Reshaping a small helical binder for a DUF488 domain protein

Target, a DUF488 domain-containing protein from Ktedonobacterales: MSGRVYLLGYAAPGAAGQLEQWMADTSVVLVDIRLAARSRWMREWNKGWLVKRWGDRYVHESRLGNVNYQDRRQPIAICDLPGGLAVVTDLLSQDRSVVLLCACADESLCHRRVVAEALASLET
Starting binder, a 63-residue minibinder: DLLAFLMSLTPEQIFQFMQFLYENGIVSSEFQQEIIEMGEEEGEESDEEMARRFAAALERYLQ

Predicted complex (target, then binder):
């Protein structure tokens, strides 16, 4: 794997600007790892808007979503980690970088860290 | 009246208000996550219902 993995929560300050900076490199793909790619609060982060903005450089990979996303009291549980990781590793093997998108500002509360750690472990 | 204020805002403005509270240490990251999850729930919910739920959550948190 030769590409880079970036982590983004749309609730983080400056998230939209950071995304634009990363996506300025046309090889970068936005990989949405939310189980449900929607926010009633932040319309610009809904799948429809992201598809309109980024076209085929946006991928909704719901298999990397947290099946317990509606109940913080439950542990993080990734829907299909091997299946979803295969899509990301394929992109990285093509020398493309990825931005893993979820909602949370606080990375410690977000499944994106679990996905990122799984990707890092594949390098070993 | 907190509810009347919130009902005058769009959902995006309410979320931005919540982010302001978070950035200023008035609410916790756990509260922020609760509000995020509220917006990602399946099903139909009006803007008015969203504002009421936010107001209730905030009032409970600030007790």
């Amino acid at each position: 794997m030769s590409g880079r993995v970036y982590l983004l929560g749309y609730a983080a300050p400056g998230a939209a600007g950071q995304l634009e900076q990363w996506m300025a490199d046309t090889s970068v793909v936005l990989v949405d790892i939310r189980l449900a790619a929607r926010s009633r609060w932040m319309r610009e982060w809904n799948k429809g808007w992201l598809v309109k903005r980024w076209g085929d450089r946006y991928v909704h990979e719901s298999r990397l979503g947290n099946v317990n996303y509606q109940d913080r009291r439950q542990p993080i549980a990734i829907c299909d980690l091997p299946g979803g990781l295969a899509v990301v590793t394929d992109l990285l093997s093509q020398d493309r970088s990825v931005v893993l998108l979820c909602a949370c500002a606080d990375e410690s509360l977000c499944h994106r860290r679990v996905v990122a750690e799984a990707l890092a472990s594949l390098e070993t | 009246d907190l509810l009347a204020f919130l009902m005058s805002l769009t959902p995006e403005q309410i979320f931005q208000f919540m982010q302001f509270l978070y950035e200023n240490g008035i609410v916790s990251s756990e509260f922020q996550q609760e509000i995020i999850e509220m917006g990602e729930e399946e099903g139909e919910e009006s803007d008015e219902e969203m504002a009421r739920r936010f107001a209730a959550a905030l009032e409970r948190y600030l007790q």

The site on the target is built almost entirely from loops. At its center is W41, flanked by M42 and by the basic residues R38, R40 and R72. Around these lie small residues such as A11 and A103, the ring of Y69, and two acidic residues, E44 and D106. The starting binder meets this surface mainly with its second and third helices, helped by the loop after helix 3 and the start of helix 4. Its P11, I14, F15, I35, M38 and M50 all touch the target's W41. The structures and the binding effects described here were all computed; none was measured. In each round, mutations were made in the best design so far, called the template, and were kept only if predicted binding improved.

The first round tested E45→H/S46→T in the loop before helix 4. In the starting design, the binder's E45 lay against the target's R40 and formed a salt bridge with it, while S46 had no lasting contact. When the pair was introduced, the complex with the target was predicted to be tighter, and the double mutant became the template. H45 still touched R40, but without the salt bridge, and T46 touched nothing on the target. The contacts therefore do not explain the gain.

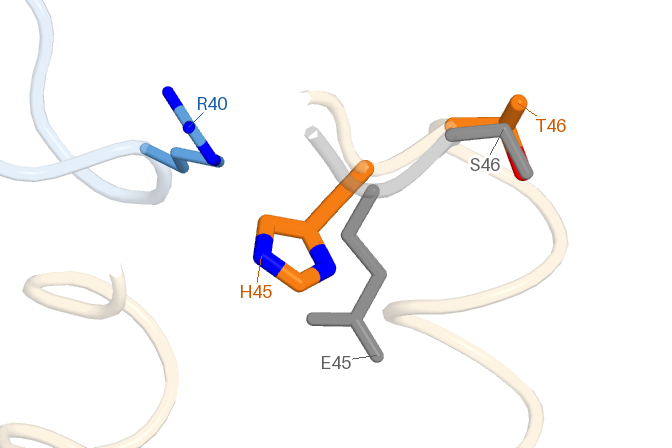
E45→H/S46→T beside the target's R40, with the old side chain in gray, the new one in orange and the target in blue. The close-ups each come from a single predicted structure, whose polar contacts are dashed; the text follows the consensus of the predictions, so the two can differ.

The next round combined E30→P, in helix 3, with H45→R. In the template, E30 made only slight contact with the target's R72, and H45 rested against R40. When the two were introduced into the template, predicted binding declined sharply, and the template stood. R45 kept only a slight contact with R40, and the binder's E34 lost its salt bridge with R72. One likely reason is that arginine at 45 sets positive charge against positive charge.

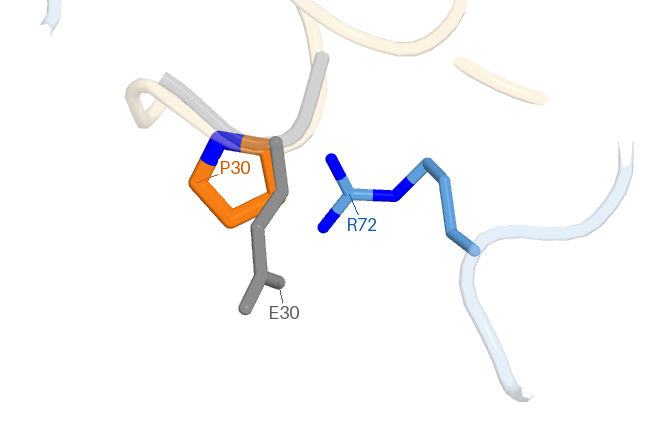
E30→P in helix 3, near the target's R72.

E12→H/E37→L changed helices 2 and 3 together. E12 bonded backbone to backbone with the target's W41 and touched M42, but its negative charge sat close to that of E44. E37 touched Y69 and R72 and formed a salt bridge with R72. E12→H/E37→L vs. the template: predicted stronger, and it became the new template. H12 now hydrogen-bonded to E44 and still touched M42, while L37 kept both its neighbors without the salt bridge. Relief of the repulsion at E44 probably helped, though the round does not separate the two mutations.

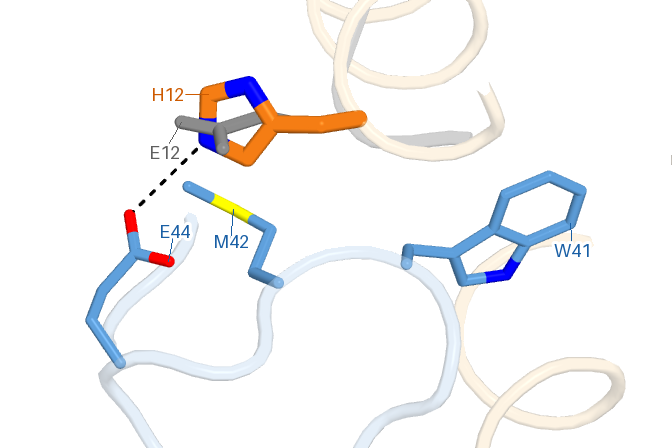
E12→H in helix 2, facing the target's W41, M42 and E44.

E30→I/E42→K followed. E30 touched the target's L109 and made a hydrogen bond to R72 through its own backbone; E42, in the loop, made slight contact with R38 and Q70. When both were introduced, the complex was predicted to be no different, so the template was retained. I30 kept L109 but lost the bond to R72, and K42 kept only a slight contact with R38. Gains and losses may simply have offset each other.

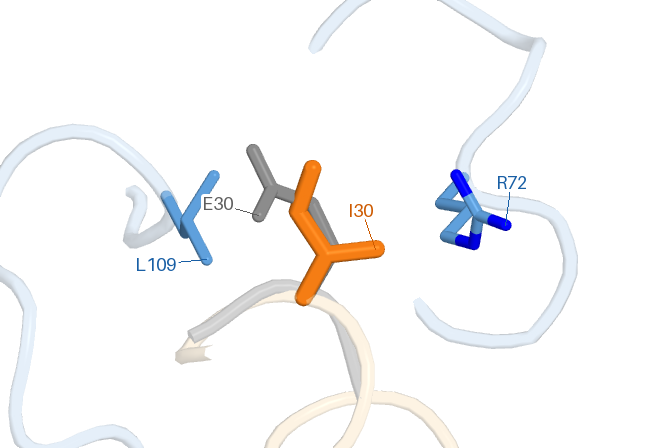
E30→I in helix 3, near the target's R72 and L109.

F15→M/I35→V trimmed two hydrophobic residues. F15, in helix 2, lay against the target's W41 and M42; I35, in helix 3, lay against W41 and hydrogen-bonded to it through its backbone. When this pair was introduced into the template, predicted binding declined, and the template was unchanged. Both new residues kept the contacts of the old ones, so those contacts do not explain the loss. Elsewhere, however, H12 lost its contacts with M42 and E44.

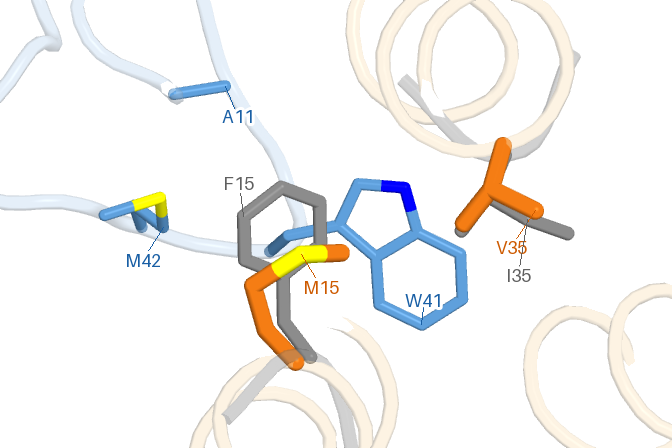
F15→M/I35→V, with the target's A11, W41 and M42.

H12→M/F15→L came next, both in helix 2. H12 held its hydrogen bond to the target's E44 and its contact with M42, and F15 covered W41 and M42. H12→M/F15→L vs. the template: predicted far weaker, and it was set aside. L15 still reached W41 and M42, but M12 had no lasting contact. Methionine cannot replace histidine's hydrogen bond to an acidic residue, which may be part of the cause.

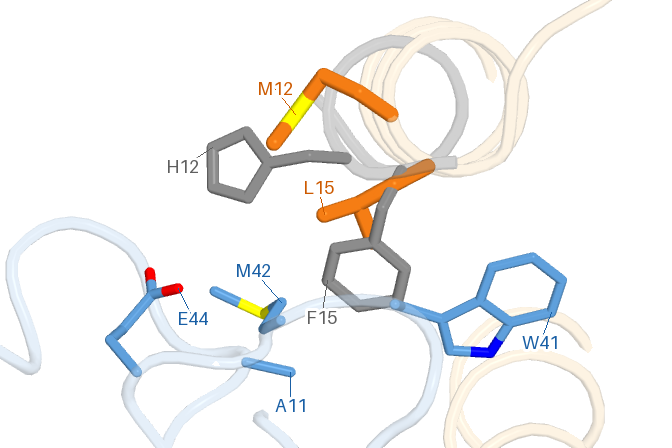
H12→M/F15→L, with the target's A11, W41, M42 and E44.

In L37→D/G43→D, two acidic residues entered helix 3 and the loop after it. L37 lay across the target's Y69 and R72; G43 had no lasting contact. With both in place, the complex was predicted to be weaker, and the template stayed. D37 formed a salt bridge with R72 but no longer touched Y69, and D43 touched nothing. A short, charged side chain is probably a poor cover for an aromatic ring, even when it gains an ionic partner.

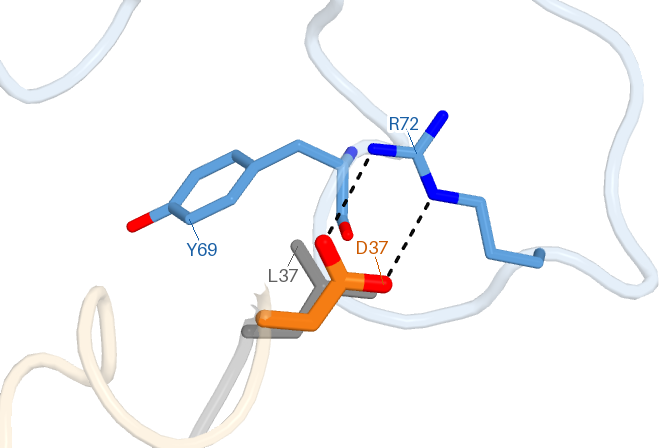
L37→D in helix 3, beside the target's Y69 and R72.

P11→T/E40→I altered the start of helix 2 and the end of helix 3. P11 rested on the target's W41, and E40 hydrogen-bonded to R38 through its backbone. Introduced into the template, the pair brought a large predicted decline in binding and was not kept. T11 touched both R40 and W41, and I40 kept the backbone bond while adding contact with R38 and Y69. These local contacts do not account for the loss, although backbone hydrogen bonds from E30 and E41 disappeared.

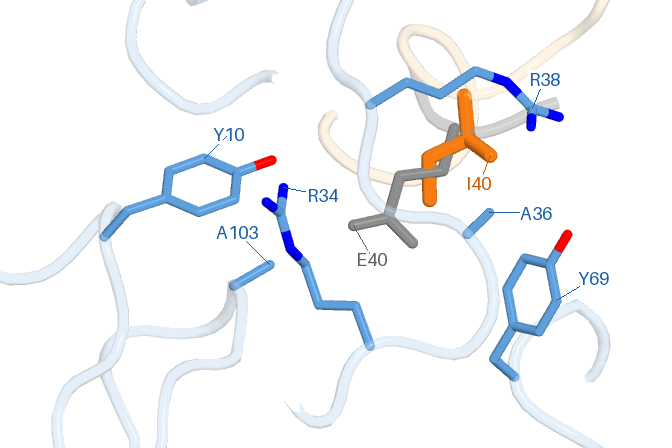
E40→I at the end of helix 3, with the target's R38 and Y69 among the residues shown.

F15→Y/I36→P touched both main helices. F15 was in contact with the target's W41 and M42, and I36 with A103 and C104. F15→Y/I36→P vs. the template: predicted far weaker, so the template was unchanged. The model gave no placement reliable enough for the new contacts to be read. Proline inside a helix usually disturbs it, which may have contributed.

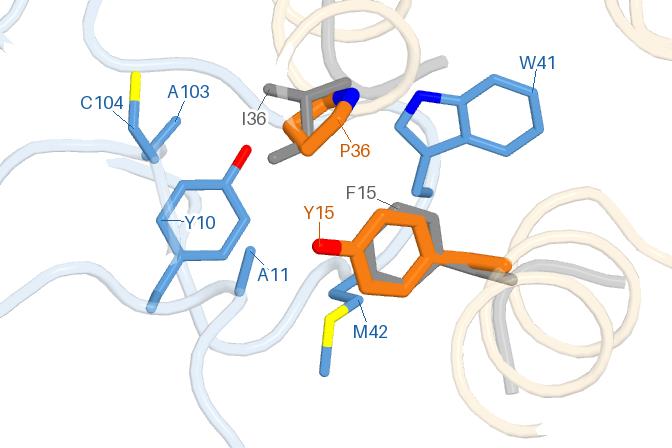
F15→Y/I36→P, with the target's W41, M42, A103 and C104 among the residues shown.

L37→D/E40→R returned to helix 3. As before, L37 covered the target's Y69 and R72, and E40 used its backbone to hydrogen-bond to R38. When these two were introduced, the complex was predicted to be much weaker, and they were dropped. D37 again paired with R72 and again left Y69. R40 touched R38 and Y69 but brought its positive charge close to that of the target's R72, a likely source of repulsion.

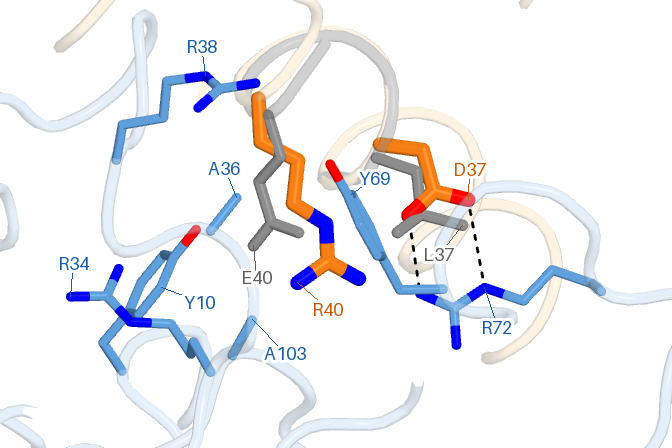
L37→D/E40→R, with the target's R38, Y69 and R72 among the residues shown.

Q33→F/G39→S was the next pair in helix 3. Q33 touched the target's R72, C104 and L109, and its side chain hydrogen-bonded to the backbone of L109; G39 bonded backbone to backbone with R40. Introduced into the template, the pair was predicted to reduce binding greatly, and the template remained. S39 kept its bond and gained contacts with S39, R40 and W41 of the target. F33 lost L109 altogether, and phenylalanine has no side-chain group to restore that hydrogen bond.

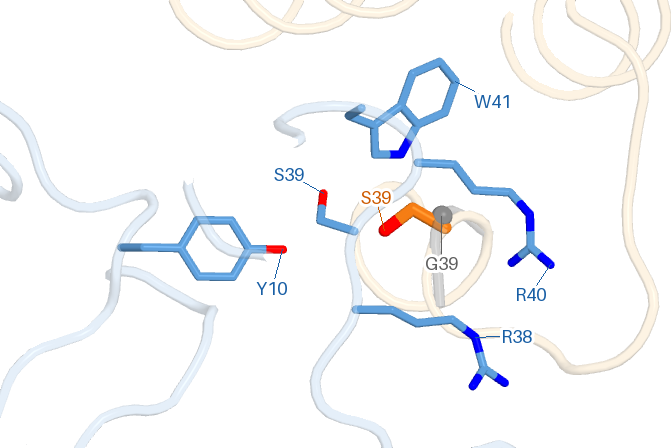
G39→S at the end of helix 3, with the target's S39, R40 and W41 among the residues shown.

L6→F/Q32→V paired a residue away from the target, in helix 1, with one in helix 3. L6 had no lasting contact, while the side chain of Q32 hydrogen-bonded to the backbone of the target's A11 and A105. L6→F/Q32→V vs. the template: predicted stronger, and it became the new template. F6 still touched nothing on the target, and V32 made only slight contact with the two alanines. F15 now also reached Y10, and I36 reached A11. A small nonpolar residue may suit this alanine-lined region, but the part played by F6 is unknown.

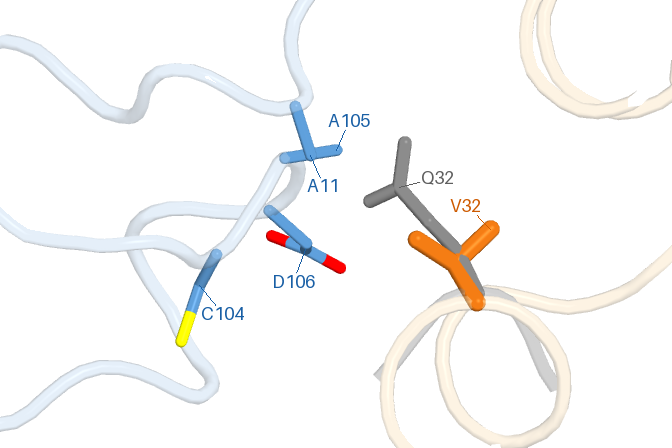
Q32→V in helix 3, near the target's A11, C104, A105 and D106.

Q19→G/D47→W removed two polar side chains. Q19, in helix 2, touched the target's A11 and hydrogen-bonded to its backbone; D47, in helix 4, formed a salt bridge with R40. With these mutations the complex was predicted to be far weaker, and the template was kept. Neither G19 nor W47 had a lasting contact with the target. Glycine has no side chain to make the lost bond, and tryptophan carries no charge to offer R40.

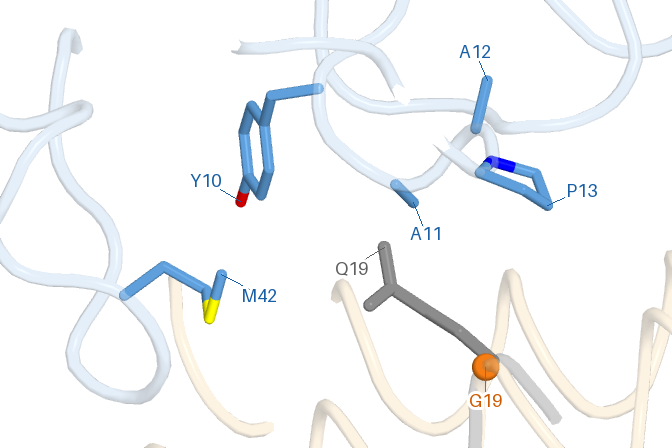
Q19→G in helix 2, with the target's A11 and M42 among the residues shown.

P11→D/E41→Y changed the start of helix 2 and the loop after helix 3. P11 lay against the target's W41, and E41 made slight contact with R38. When the two were introduced into the template, predicted binding fell steeply, and the template stood. The new residues could not be placed with any confidence, so no contacts explain the fall. An acidic group in place of a nonpolar one beside W41 is a plausible contributor.

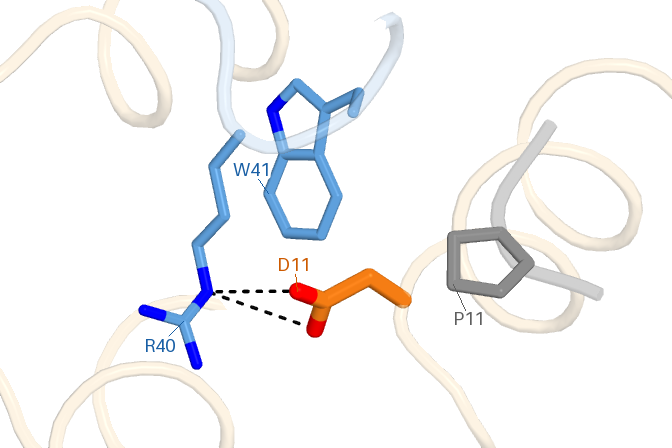
P11→D at the start of helix 2, near the target's R40 and W41.

S29→M/E40→D lay at opposite ends of helix 3. S29 touched the target's D106 and hydrogen-bonded to it; E40 touched Y69 and held R38 through its backbone. S29→M/E40→D vs. the template: predicted far weaker, and it was rejected. M29 spread over A105, D106 and L109 but lost the hydrogen bond, which methionine is poorly suited to make. D40 kept its backbone bond but, being shorter, may no longer have reached Y69.

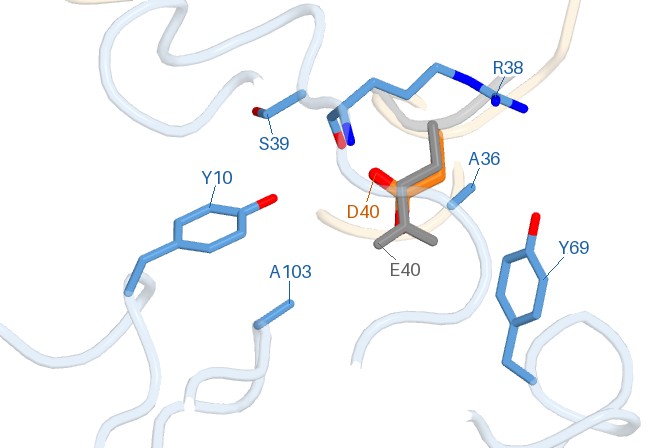
E40→D at the end of helix 3, with the target's R38 and Y69 among the residues shown.

F15→N/E34→D followed. F15 now touched the target's Y10, A11, W41 and M42, while E34, in helix 3, had no lasting contact. When the pair was introduced, the complex was predicted to be much weaker, and the template was unchanged. D34 gained a salt bridge with R72, but N15 lost Y10 and A11. Asparagine is smaller and polar, probably a poor substitute for phenylalanine on this largely nonpolar patch.

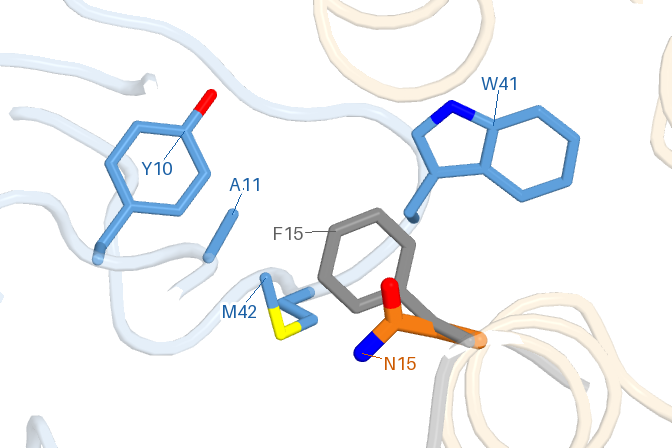
F15→N in helix 2, with the target's Y10, A11, W41 and M42.

E42→M/D47→E made one change in the loop and one in helix 4. E42 only grazed the target's R38; D47 held its salt bridge with R40. Introduced into the template, the pair was predicted to weaken binding severely, and it was not carried forward. M42 still grazed R38, but E47 had no lasting contact. Glutamate has the same charge as aspartate, so its greater length may be what cost the salt bridge.

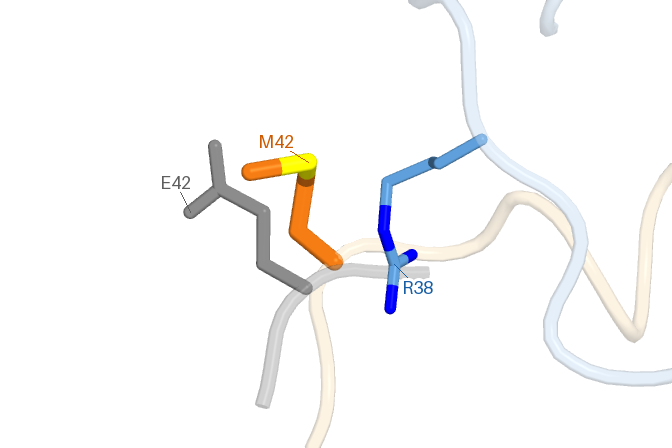
E42→M in the loop after helix 3, near the target's R38.

F15→L/Q19→P put two changes into helix 2. F15 covered the target's Y10, A11, W41 and M42, and Q19 held the backbone of A11 through its side chain. F15→L/Q19→P vs. the template: predicted far weaker, so the template stood. Neither new residue had a dependable position in the model. Proline lacks the side-chain hydrogen bond of glutamine and tends to disrupt a helix, either of which could have contributed.

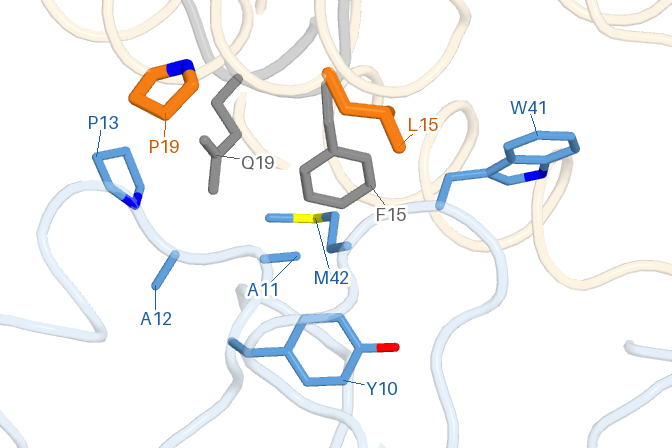
F15→L/Q19→P, with the target's A11, W41 and M42 among the residues shown.

The best design overall was therefore the template set by L6→F/Q32→V. It differs from the starting binder by those two mutations together with E45→H, S46→T, E12→H and E37→L, and its predicted binding is far stronger than that of the start.

Final binder: DLLAFFMSLTPHQIFQFMQFLYENGIVSSEFVQEIILMGEEEGEHTDEEMARRFAAALERYLQ

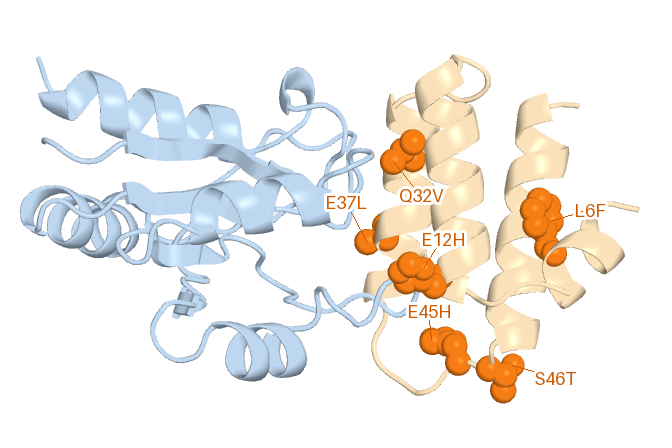
The whole final complex, with the target in pale blue, the binder in pale orange and the side chains that differ from the start as orange spheres.

What the predictions favor is, first, a nonpolar cover over the target's W41, supplied by P11, I14, F15, I35, M38 and M50 of the binder. Position 15 was the most tested: methionine, leucine, tyrosine and asparagine all accompanied losses, so phenylalanine looks best there, although a second mutation was always present. Proline is likewise favored at 11 over threonine or aspartate, with the same caution. I14, M38 and M50 were never varied.

Around that center, the predictions favor polar side chains matched to particular partners. Histidine at 12 can bond to the target's E44, where glutamate brought like charge and methionine lost the contact. Glutamine at 19 holds the backbone of A11, serine at 29 bonds to D106, and aspartate at 47 pairs with R40, a role that glutamate did not fill. At 37, leucine over Y69 and R72 appears better than an acidic residue, even one that forms a salt bridge. At 40, glutamate is favored over isoleucine, arginine and aspartate, though the contacts only partly show why. Valine at 32 and histidine at 45 came with gains that their own contacts do not explain.

The things to avoid are added positive charge near R38, R40 and R72, especially arginine at 40 or 45, and proline within helices 2 and 3, since 19, 30 and 36 all fared badly with it. Because every round changed two residues at once, each of these lessons is a well-founded guess about one position rather than an isolated result.